# Fitting a minibinder to a GNAT family acetyltransferase

The surface this binder covers is a patch of β-strands and neighbouring loops on a GNAT family acetyltransferase from Lachnospiraceae. It mixes aromatic rings and leucines with charged groups and exposed backbone. The binder, a helical protein of 86 residues, lies against it mainly through its third helix.

Target sequence: MVIERSWFYHLDHYEYGEAFYGSFRSVYYRLGVEPLKNMHWIPVDEREPHTLRAYVWKGPKAFSTTNEEKSFRDFPYTEEGLEEAVRWIDSQCEDAPPLKLMDE

Starting binder: SEEELRRRIRAAVAEGKAVLSEVLRVAEGLPARTRFRYVRSVQQHFSPAFELLKGVTSERQFRRAKEQLQSAMAYARNVIAEMRAQ

This is the structural model for those sequences.
């Protein structure tokens, strides 16, 4: 296990529309609410459908600038779904080759 | 609000600086040539993120800057793990 749950935000923070980013070796990841937007100020019973979405891609470029294909998976917006998302990200990092350092 | 945005910018900068400081601290245990390569590589990832943070005046700009910063921190943590395995 190379991805720890304690690194990620508490569930309630994701409703602000802030994503958590990380990496392991060549694998980069992003976890955030989908659609990615601030829904904190919307009463819980009025919010539109949403999930926790985990993305993974080959680094080292950032999510919005990479040309690498992004894989993703949706999880329920619950504590259990968050745990599942972290485990899925961990599984995607399991066989990751080392990141090639760019400057020699 | 504008005050809340400023607080989030300061927090992001502090977080980035803390990660960068950890890279420097761990790198001190390595031979000079290896240390230089790792530190330079990490600094090159952080520089664009810190420059974006200096220019943030909106939520959209902050999100973009934070995205870049979090990518730099992710890279740095990967480098730390590699250095500790030496």
């Amino acid at each position: 296990m190379v991805i720890e749950r304690s690194w990620f935000y508490h569930l309630d923070h994701y409703e602000y529309g802030e994503a958590f980013y990380g990496s392991f070796r060549s694998v980069y990841y992003r976890l955030g609410v989908e659609p990615l937007k601030n829904m904190h100020w919307i009463p819980v019973d009025e919010r539109e459908p949403h999930t926790l979405r985990a993305y993974v891609w080959k680094g080292p470029k950032a999510f919005s600038t990479t040309n690498e294909e992004k894989s993703f998976r949706d999880f329920p917006y619950t504590e259990e779904g968050l745990e599942e998302a972290v485990r899925w990200i961990d599984s995607q990092c399991e066989d990751a080759p080392p990141l090639k350092l760019m400057d020699e | 609000s504008e005050e809340e945005l400023r607080r989030r910018i300061r927090a992001a900068v502090a977080e980035g600086k803390a990660v960068l400081s950890e890279v420097l601290r761990v790198a001190e245990g390595l031979p000079a040539r290896t240390r230089f390569r790792y530190v330079r590589s990490v600094q090159q990832h952080f520089s664009p993120a810190f420059e974006l943070l200096k220019g943030v005046t909106s939520e959209r700009q902050f999100r973009r800057a934070k995205e870049q910063l979090q990518s730099a921190m992710a890279y740095a943590r990967n480098v730390i793990a590699e250095m500790r395995a030496q």

Each trial makes one or more swaps in the incumbent, the best binder so far. All structures and changes in binding described here are computed, and none is measured. Target residues are always labelled as such, and all others belong to the binder.

## Trial 1

Problem: Is the predicted effect of p.His45Glu with p.Glu67Ile on affinity positive, negative, or null?

Solution: Negative. In the incumbent, His45 on helix 2 rests against target Pro60, while Glu67 on helix 3 hydrogen-bonds to target Tyr21 and Ser64. Isoleucine's side chain cannot make those bonds, which may matter, but the variant has no reliable placement and either swap could be responsible.

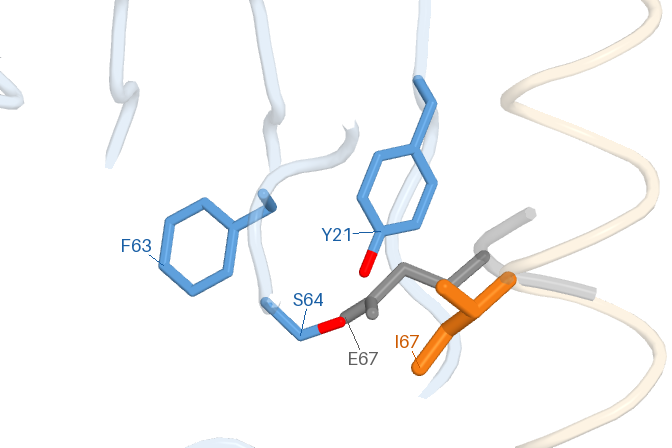
The p.Glu67Ile swap, with the old side chain in gray, the new one in orange, and target Tyr21, Phe63 and Ser64 in blue. In every panel, a dashed line is a polar contact in that particular model; a bond that most other predictions lack is treated as absent in the text.

## Trial 2

Problem: What happens to modelled binding if we go with p.His45Arg and p.Ala74Leu?

Solution: It gets weaker, and the binding geometry becomes uncertain. His45 touches target Pro60, and Ala74 on helix 3 sits close enough to target Ser23 for a backbone hydrogen bond. Both replacements are larger, so crowding at either site is plausible.

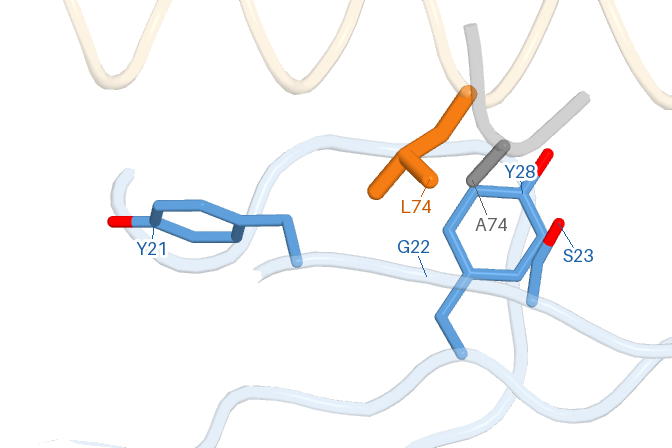
The p.Ala74Leu swap beside target Tyr21, Gly22, Ser23 and Tyr28.

## Trial 3

Problem: Could you say whether p.Arg40Lys with p.Tyr75Leu is favourable for predicted binding?

Solution: No, unfavourable. Arg40 on helix 2 has no lasting target contact, whereas Tyr75 on helix 3 lies against target Leu99 and Leu101. Leucine may cover that greasy patch less well than a broad ring, though no dependable complex emerges to show this.

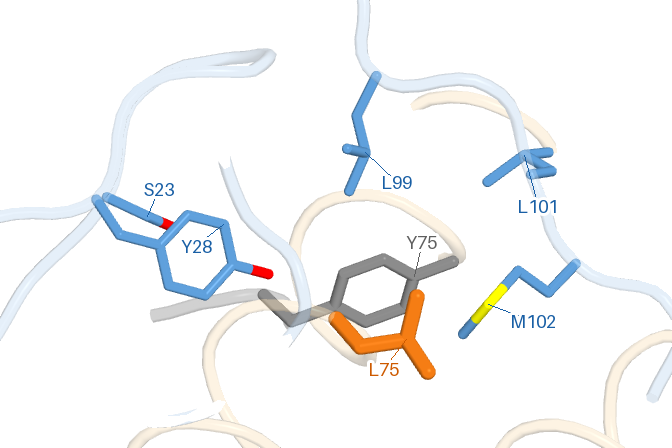
The p.Tyr75Leu swap near target Tyr28, Leu99, Leu101 and Met102.

## Trial 4

Problem: Would p.Thr34Glu and p.Phe36Glu be expected to help or hurt the interaction?

Solution: Help, greatly, and both are carried into the new incumbent. Neither helix 2 position holds a contact with the target before or after, so local contacts do not explain the gain. On helix 3, however, Arg63 now meets target Leu36, and Lys66 gains hydrogen bonds to target Tyr9 and the backbone of target Ala19. The added negative charge may influence how the binder settles, but neither swap can be credited alone.

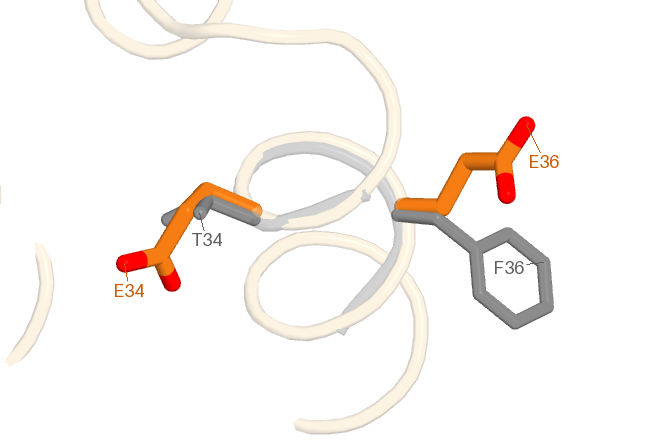
The p.Thr34Glu and p.Phe36Glu swaps, with the old binder laid onto the new pose and no target residue close enough to draw.

## Trial 5

Problem: Is the computed effect of p.Ser71Glu on affinity positive, negative, or null?

Solution: Strongly negative. Ser71 on helix 3 hydrogen-bonds to the backbone of target Pro60 and nestles against target Ala62. Glutamate touches target Tyr21, Ala62 and Phe63, bonding to the backbone of the last. The binder shifts, and although Gln70 and Ala74 find new contacts, Arg63 and Lys66 lose those gained in trial 4. The site probably lacks room for a long, charged side chain.

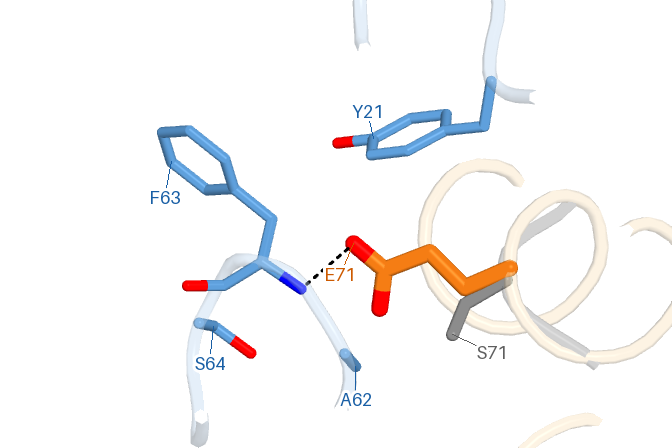
The p.Ser71Glu swap near target Tyr21, Ala62, Phe63 and Ser64, with the old binder laid onto the new pose.

## Trial 6

Problem: What happens to predicted binding with p.Glu67Asn and p.Tyr75Phe?

Solution: It gets much weaker, with no trustworthy arrangement of the partners. Asparagine is neutral and shorter than glutamate, so it may miss the hydrogen bonds to target Tyr21 and Ser64. Phenylalanine keeps a ring for target Leu99 and Leu101 but drops the hydroxyl. Their separate costs are unknown.

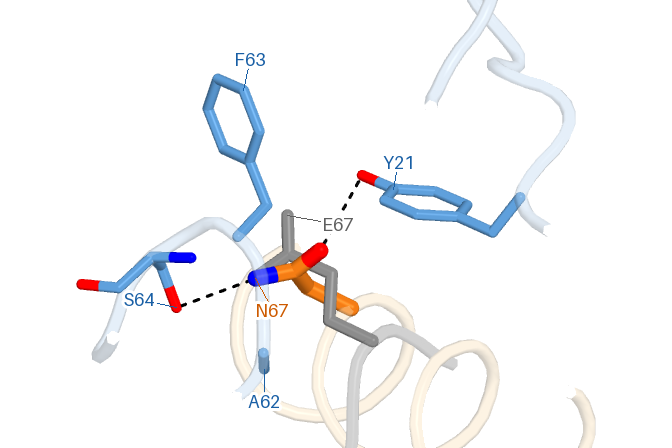
The p.Glu67Asn swap beside target Tyr21, Ala62, Phe63 and Ser64.

## Trial 7

Problem: Is p.Arg37Lys with p.Tyr75Met a favourable change for modelled binding?

Solution: No, highly unfavourable. Arg37 on helix 2 has no persistent target partner in this incumbent, and lysine preserves its charge. Methionine replaces the rigid ring against target Leu99 and Leu101 with a flexible chain. That suggests poorer packing, but the swaps are paired and the variant's position is unresolved.

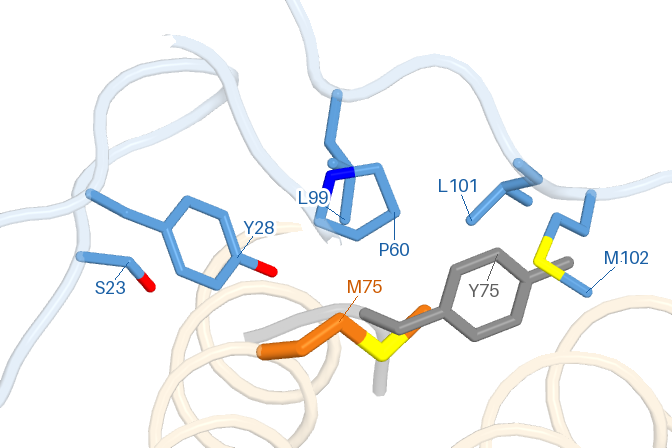
The p.Tyr75Met swap near target Tyr28, Pro60, Leu99, Leu101 and Met102.

## Trial 8

Problem: Would p.Arg8Phe and p.Gln70Trp help or hurt the predicted interaction?

Solution: Hurt, badly. Arg8 on helix 1 forms a salt bridge with target Glu18, while phenylalanine finds no lasting partner. On helix 3, tryptophan leans on target Tyr21 as Gln70 does. Glu67 gains a bond to the backbone of target Ser64, but the contacts gained in trial 4 disappear. The lost charge pair is a plausible cause, and tryptophan's bulk may contribute.

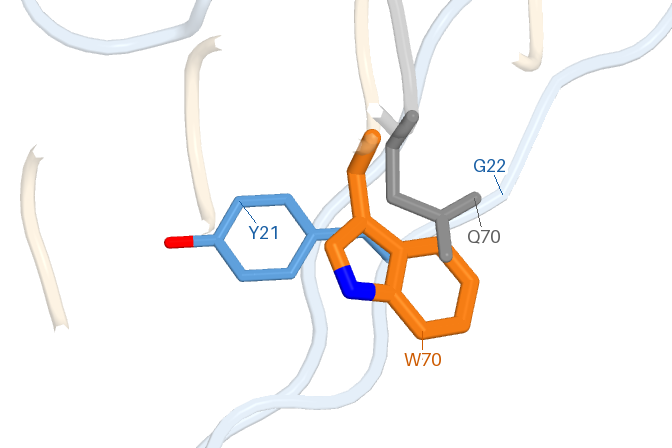
The p.Gln70Trp swap beside target Tyr21 and Gly22.

## Trial 9

Problem: Is the expected effect of p.Arg8Asn on affinity positive, negative, or null?

Solution: Strongly negative, and the binder can no longer be placed with confidence. Short, neutral asparagine cannot reproduce arginine's salt bridge with target Glu18. Because this swap stands alone, it suggests that the bridge matters even though it lies outside the main binding helix.

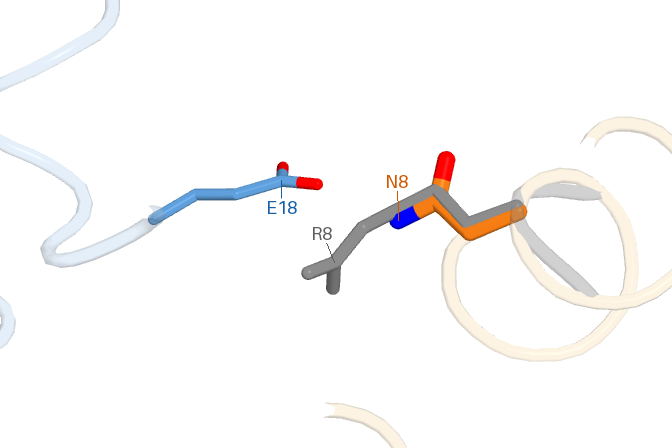
The p.Arg8Asn swap near target Glu18, with the variant laid onto the earlier design's pose.

## Trial 10

Problem: What happens to computed binding if we choose p.Asn78Tyr?

Solution: It weakens sharply. Asn78 on helix 3 touches target Arg25 and Leu99 and hydrogen-bonds to the backbone of each. Its compact amide can both donate and accept, which suits bridging two loops. Tyrosine is probably too large for that role, though the variant yields no clear complex to inspect.

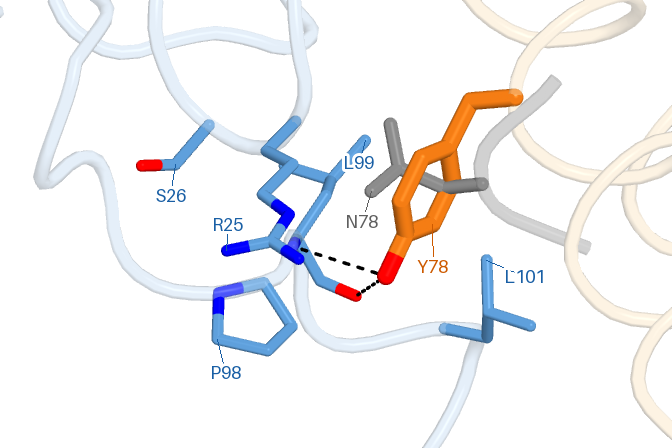
The p.Asn78Tyr swap among target Arg25, Ser26, Pro98, Leu99 and Leu101.

## Trial 11

Problem: Could you say whether p.Lys66Ala with p.Tyr75Leu is predicted to favour binding?

Solution: No, it is very unfavourable, leaving the binder's placement in doubt. Lys66 pairs with target Glu18, lies along target Tyr21, and hydrogen-bonds to target Tyr9 and the backbone of target Ala19. Alanine lacks the reach and charge for this. Leucine also removes the ring beside target Leu99 and Leu101, so the cost may be shared.

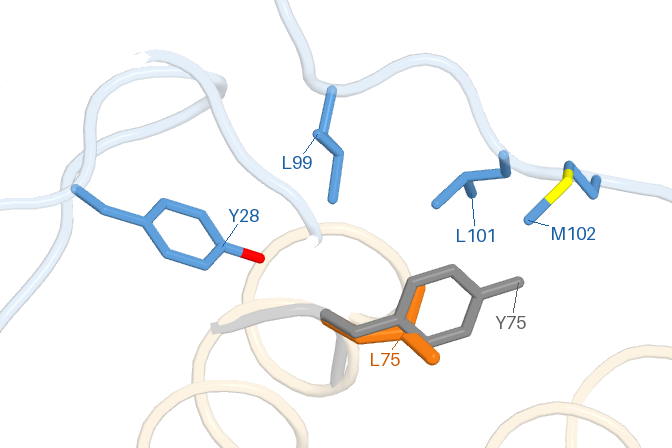
The p.Tyr75Leu swap near target Tyr28, Leu99, Leu101 and Met102, with the variant laid onto the earlier design's pose.

## Trial 12

Problem: Would p.Arg63Tyr and p.Glu67Tyr help or hurt the modelled interaction?

Solution: Hurt, severely. Arg63 rests on target Leu36, and Glu67 bonds to target Tyr21 and Ser64. Bulky, neutral rings may fit poorly where these flexible, charged side chains sit, but without a credible bound structure that remains an inference.

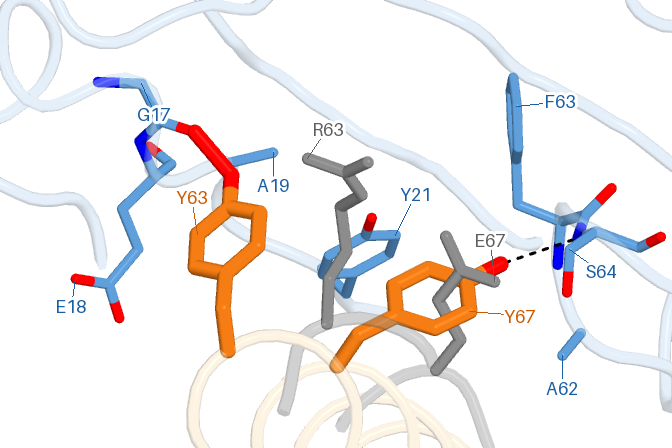
The p.Glu67Tyr and p.Arg63Tyr swaps near target Glu18, Tyr21, Phe63 and Ser64.

## Trial 13

Problem: Is the predicted effect of p.Ala74Leu alone positive, negative, or null for affinity?

Solution: Strongly negative, with no well-defined binding mode. In this incumbent, alanine's methyl group sits against target Tyr28. Leucine probably holds the helix away from the strands, a reading that also fits trial 2. Extra hydrophobic surface is useful only where there is room for it.

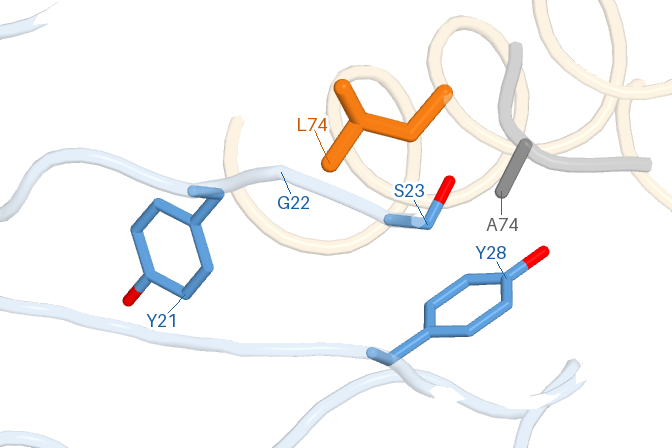
The p.Ala74Leu swap facing target Tyr21, Gly22, Ser23 and Tyr28.

## Trial 14

Problem: What happens to predicted binding if we go with p.Gln68Glu?

Solution: It improves, and Glu68 joins Glu34 and Glu36 in the incumbent. Gln68 on helix 3 only grazes target Ala62 and Thr65, and glutamate brushes just the former. Its neighbour Glu67 gains a hydrogen bond to the backbone of target Ser64. The benefit may therefore be indirect, although trial 8 shows that this bond does not guarantee a gain.

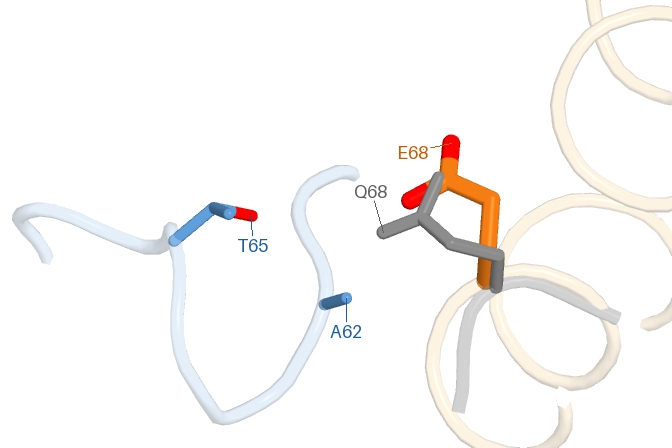
The p.Gln68Glu swap beside target Ala62 and Thr65.

## Trial 15

Problem: Is p.Tyr38Ser with p.Arg64Glu favourable for computed binding?

Solution: No, highly unfavourable, and the complex becomes uncertain. Tyr38 on helix 2 has no regular target contact, and Arg64 on helix 3 merely skims target Ala62, Ser64 and Thr65. These contacts do not explain the loss. The charge reversal or a change in the binder's own packing might.

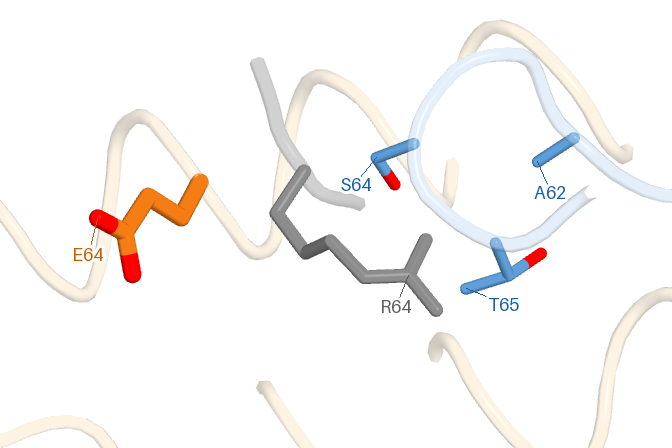
The p.Arg64Glu swap near target Ala62, Ser64 and Thr65.

## Trial 16

Problem: Would p.Glu67Thr and p.Glu68Gln be expected to help or hurt the interaction?

Solution: Hurt, greatly, leaving no convincing fit. Glu67 lies against target Tyr21 and Phe63 and bonds to both the side chain and backbone of target Ser64. Threonine is probably too short to do the same. The other swap undoes trial 14 and likely adds to the loss.

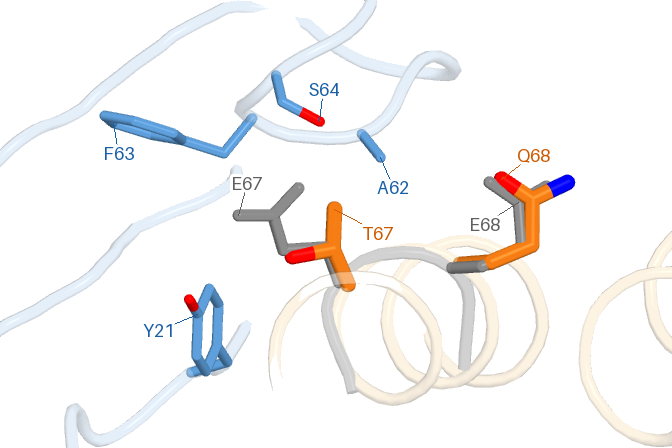
The p.Glu67Thr and p.Glu68Gln swaps near target Tyr21, Ala62, Phe63 and Ser64, with the variant laid onto the earlier design's pose.

## Trial 17

Problem: Is the modelled effect of p.Glu67Gln with p.Asn78Gln on affinity positive, negative, or null?

Solution: Strongly negative, and the binder's orientation is unclear. Gln67 keeps glutamate's length but loses the charge facing target Ser64. Gln78 keeps the amide that bridges target Arg25 and Leu99 but sets it one carbon farther out. Either conservative change could upset closely aligned hydrogen bonds.

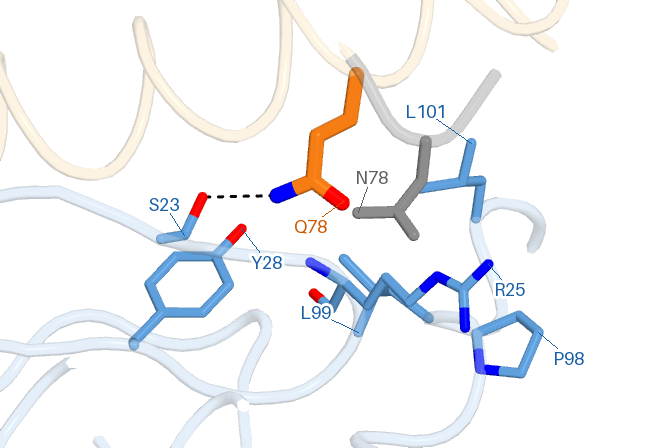
The p.Asn78Gln swap near target Arg25, Tyr28, Leu99 and Leu101.

## What this target wants

The best design overall comes from trial 14. It carries p.Thr34Glu, p.Phe36Glu and p.Gln68Glu, has a confidently modelled interface, and is predicted to bind far better than the start.

Final binder: SEEELRRRIRAAVAEGKAVLSEVLRVAEGLPARERERYVRSVQQHFSPAFELLKGVTSERQFRRAKEELQSAMAYARNVIAEMRAQ

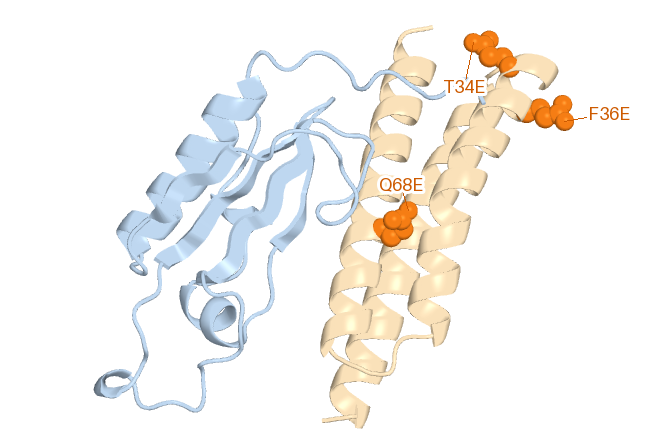
The whole final complex, with the target in pale blue, the binder in pale orange and the side chains that differ from the start as orange spheres.

The predictions favour an interface carried by helix 3. Toward one end, Arg63 meets target Leu36, positive Lys66 pairs with target Glu18, and acidic Glu67 holds target Ser64. Gln70 lies among target Tyr21, Tyr28 and Trp57 while bonding to strand backbone. The middle calls for small residues, Ser71 and Ala74. Farther along, the short amide of Asn78 links two loops, while aromatic Tyr75, Val79 and Glu82 cover target Leu101. From the other helices, Arg8 and Arg37 form salt bridges with target Glu18 and Asp103, respectively.

The predictions also favour glutamate at binder positions 34 and 36, taken together, and at 68, despite little or no direct contact. They argue most clearly against enlarging Ser71, Ala74 or Asn78 and against removing the charge of Arg8. They also favour keeping Lys66, Glu67 and Tyr75, although that evidence comes only from paired swaps.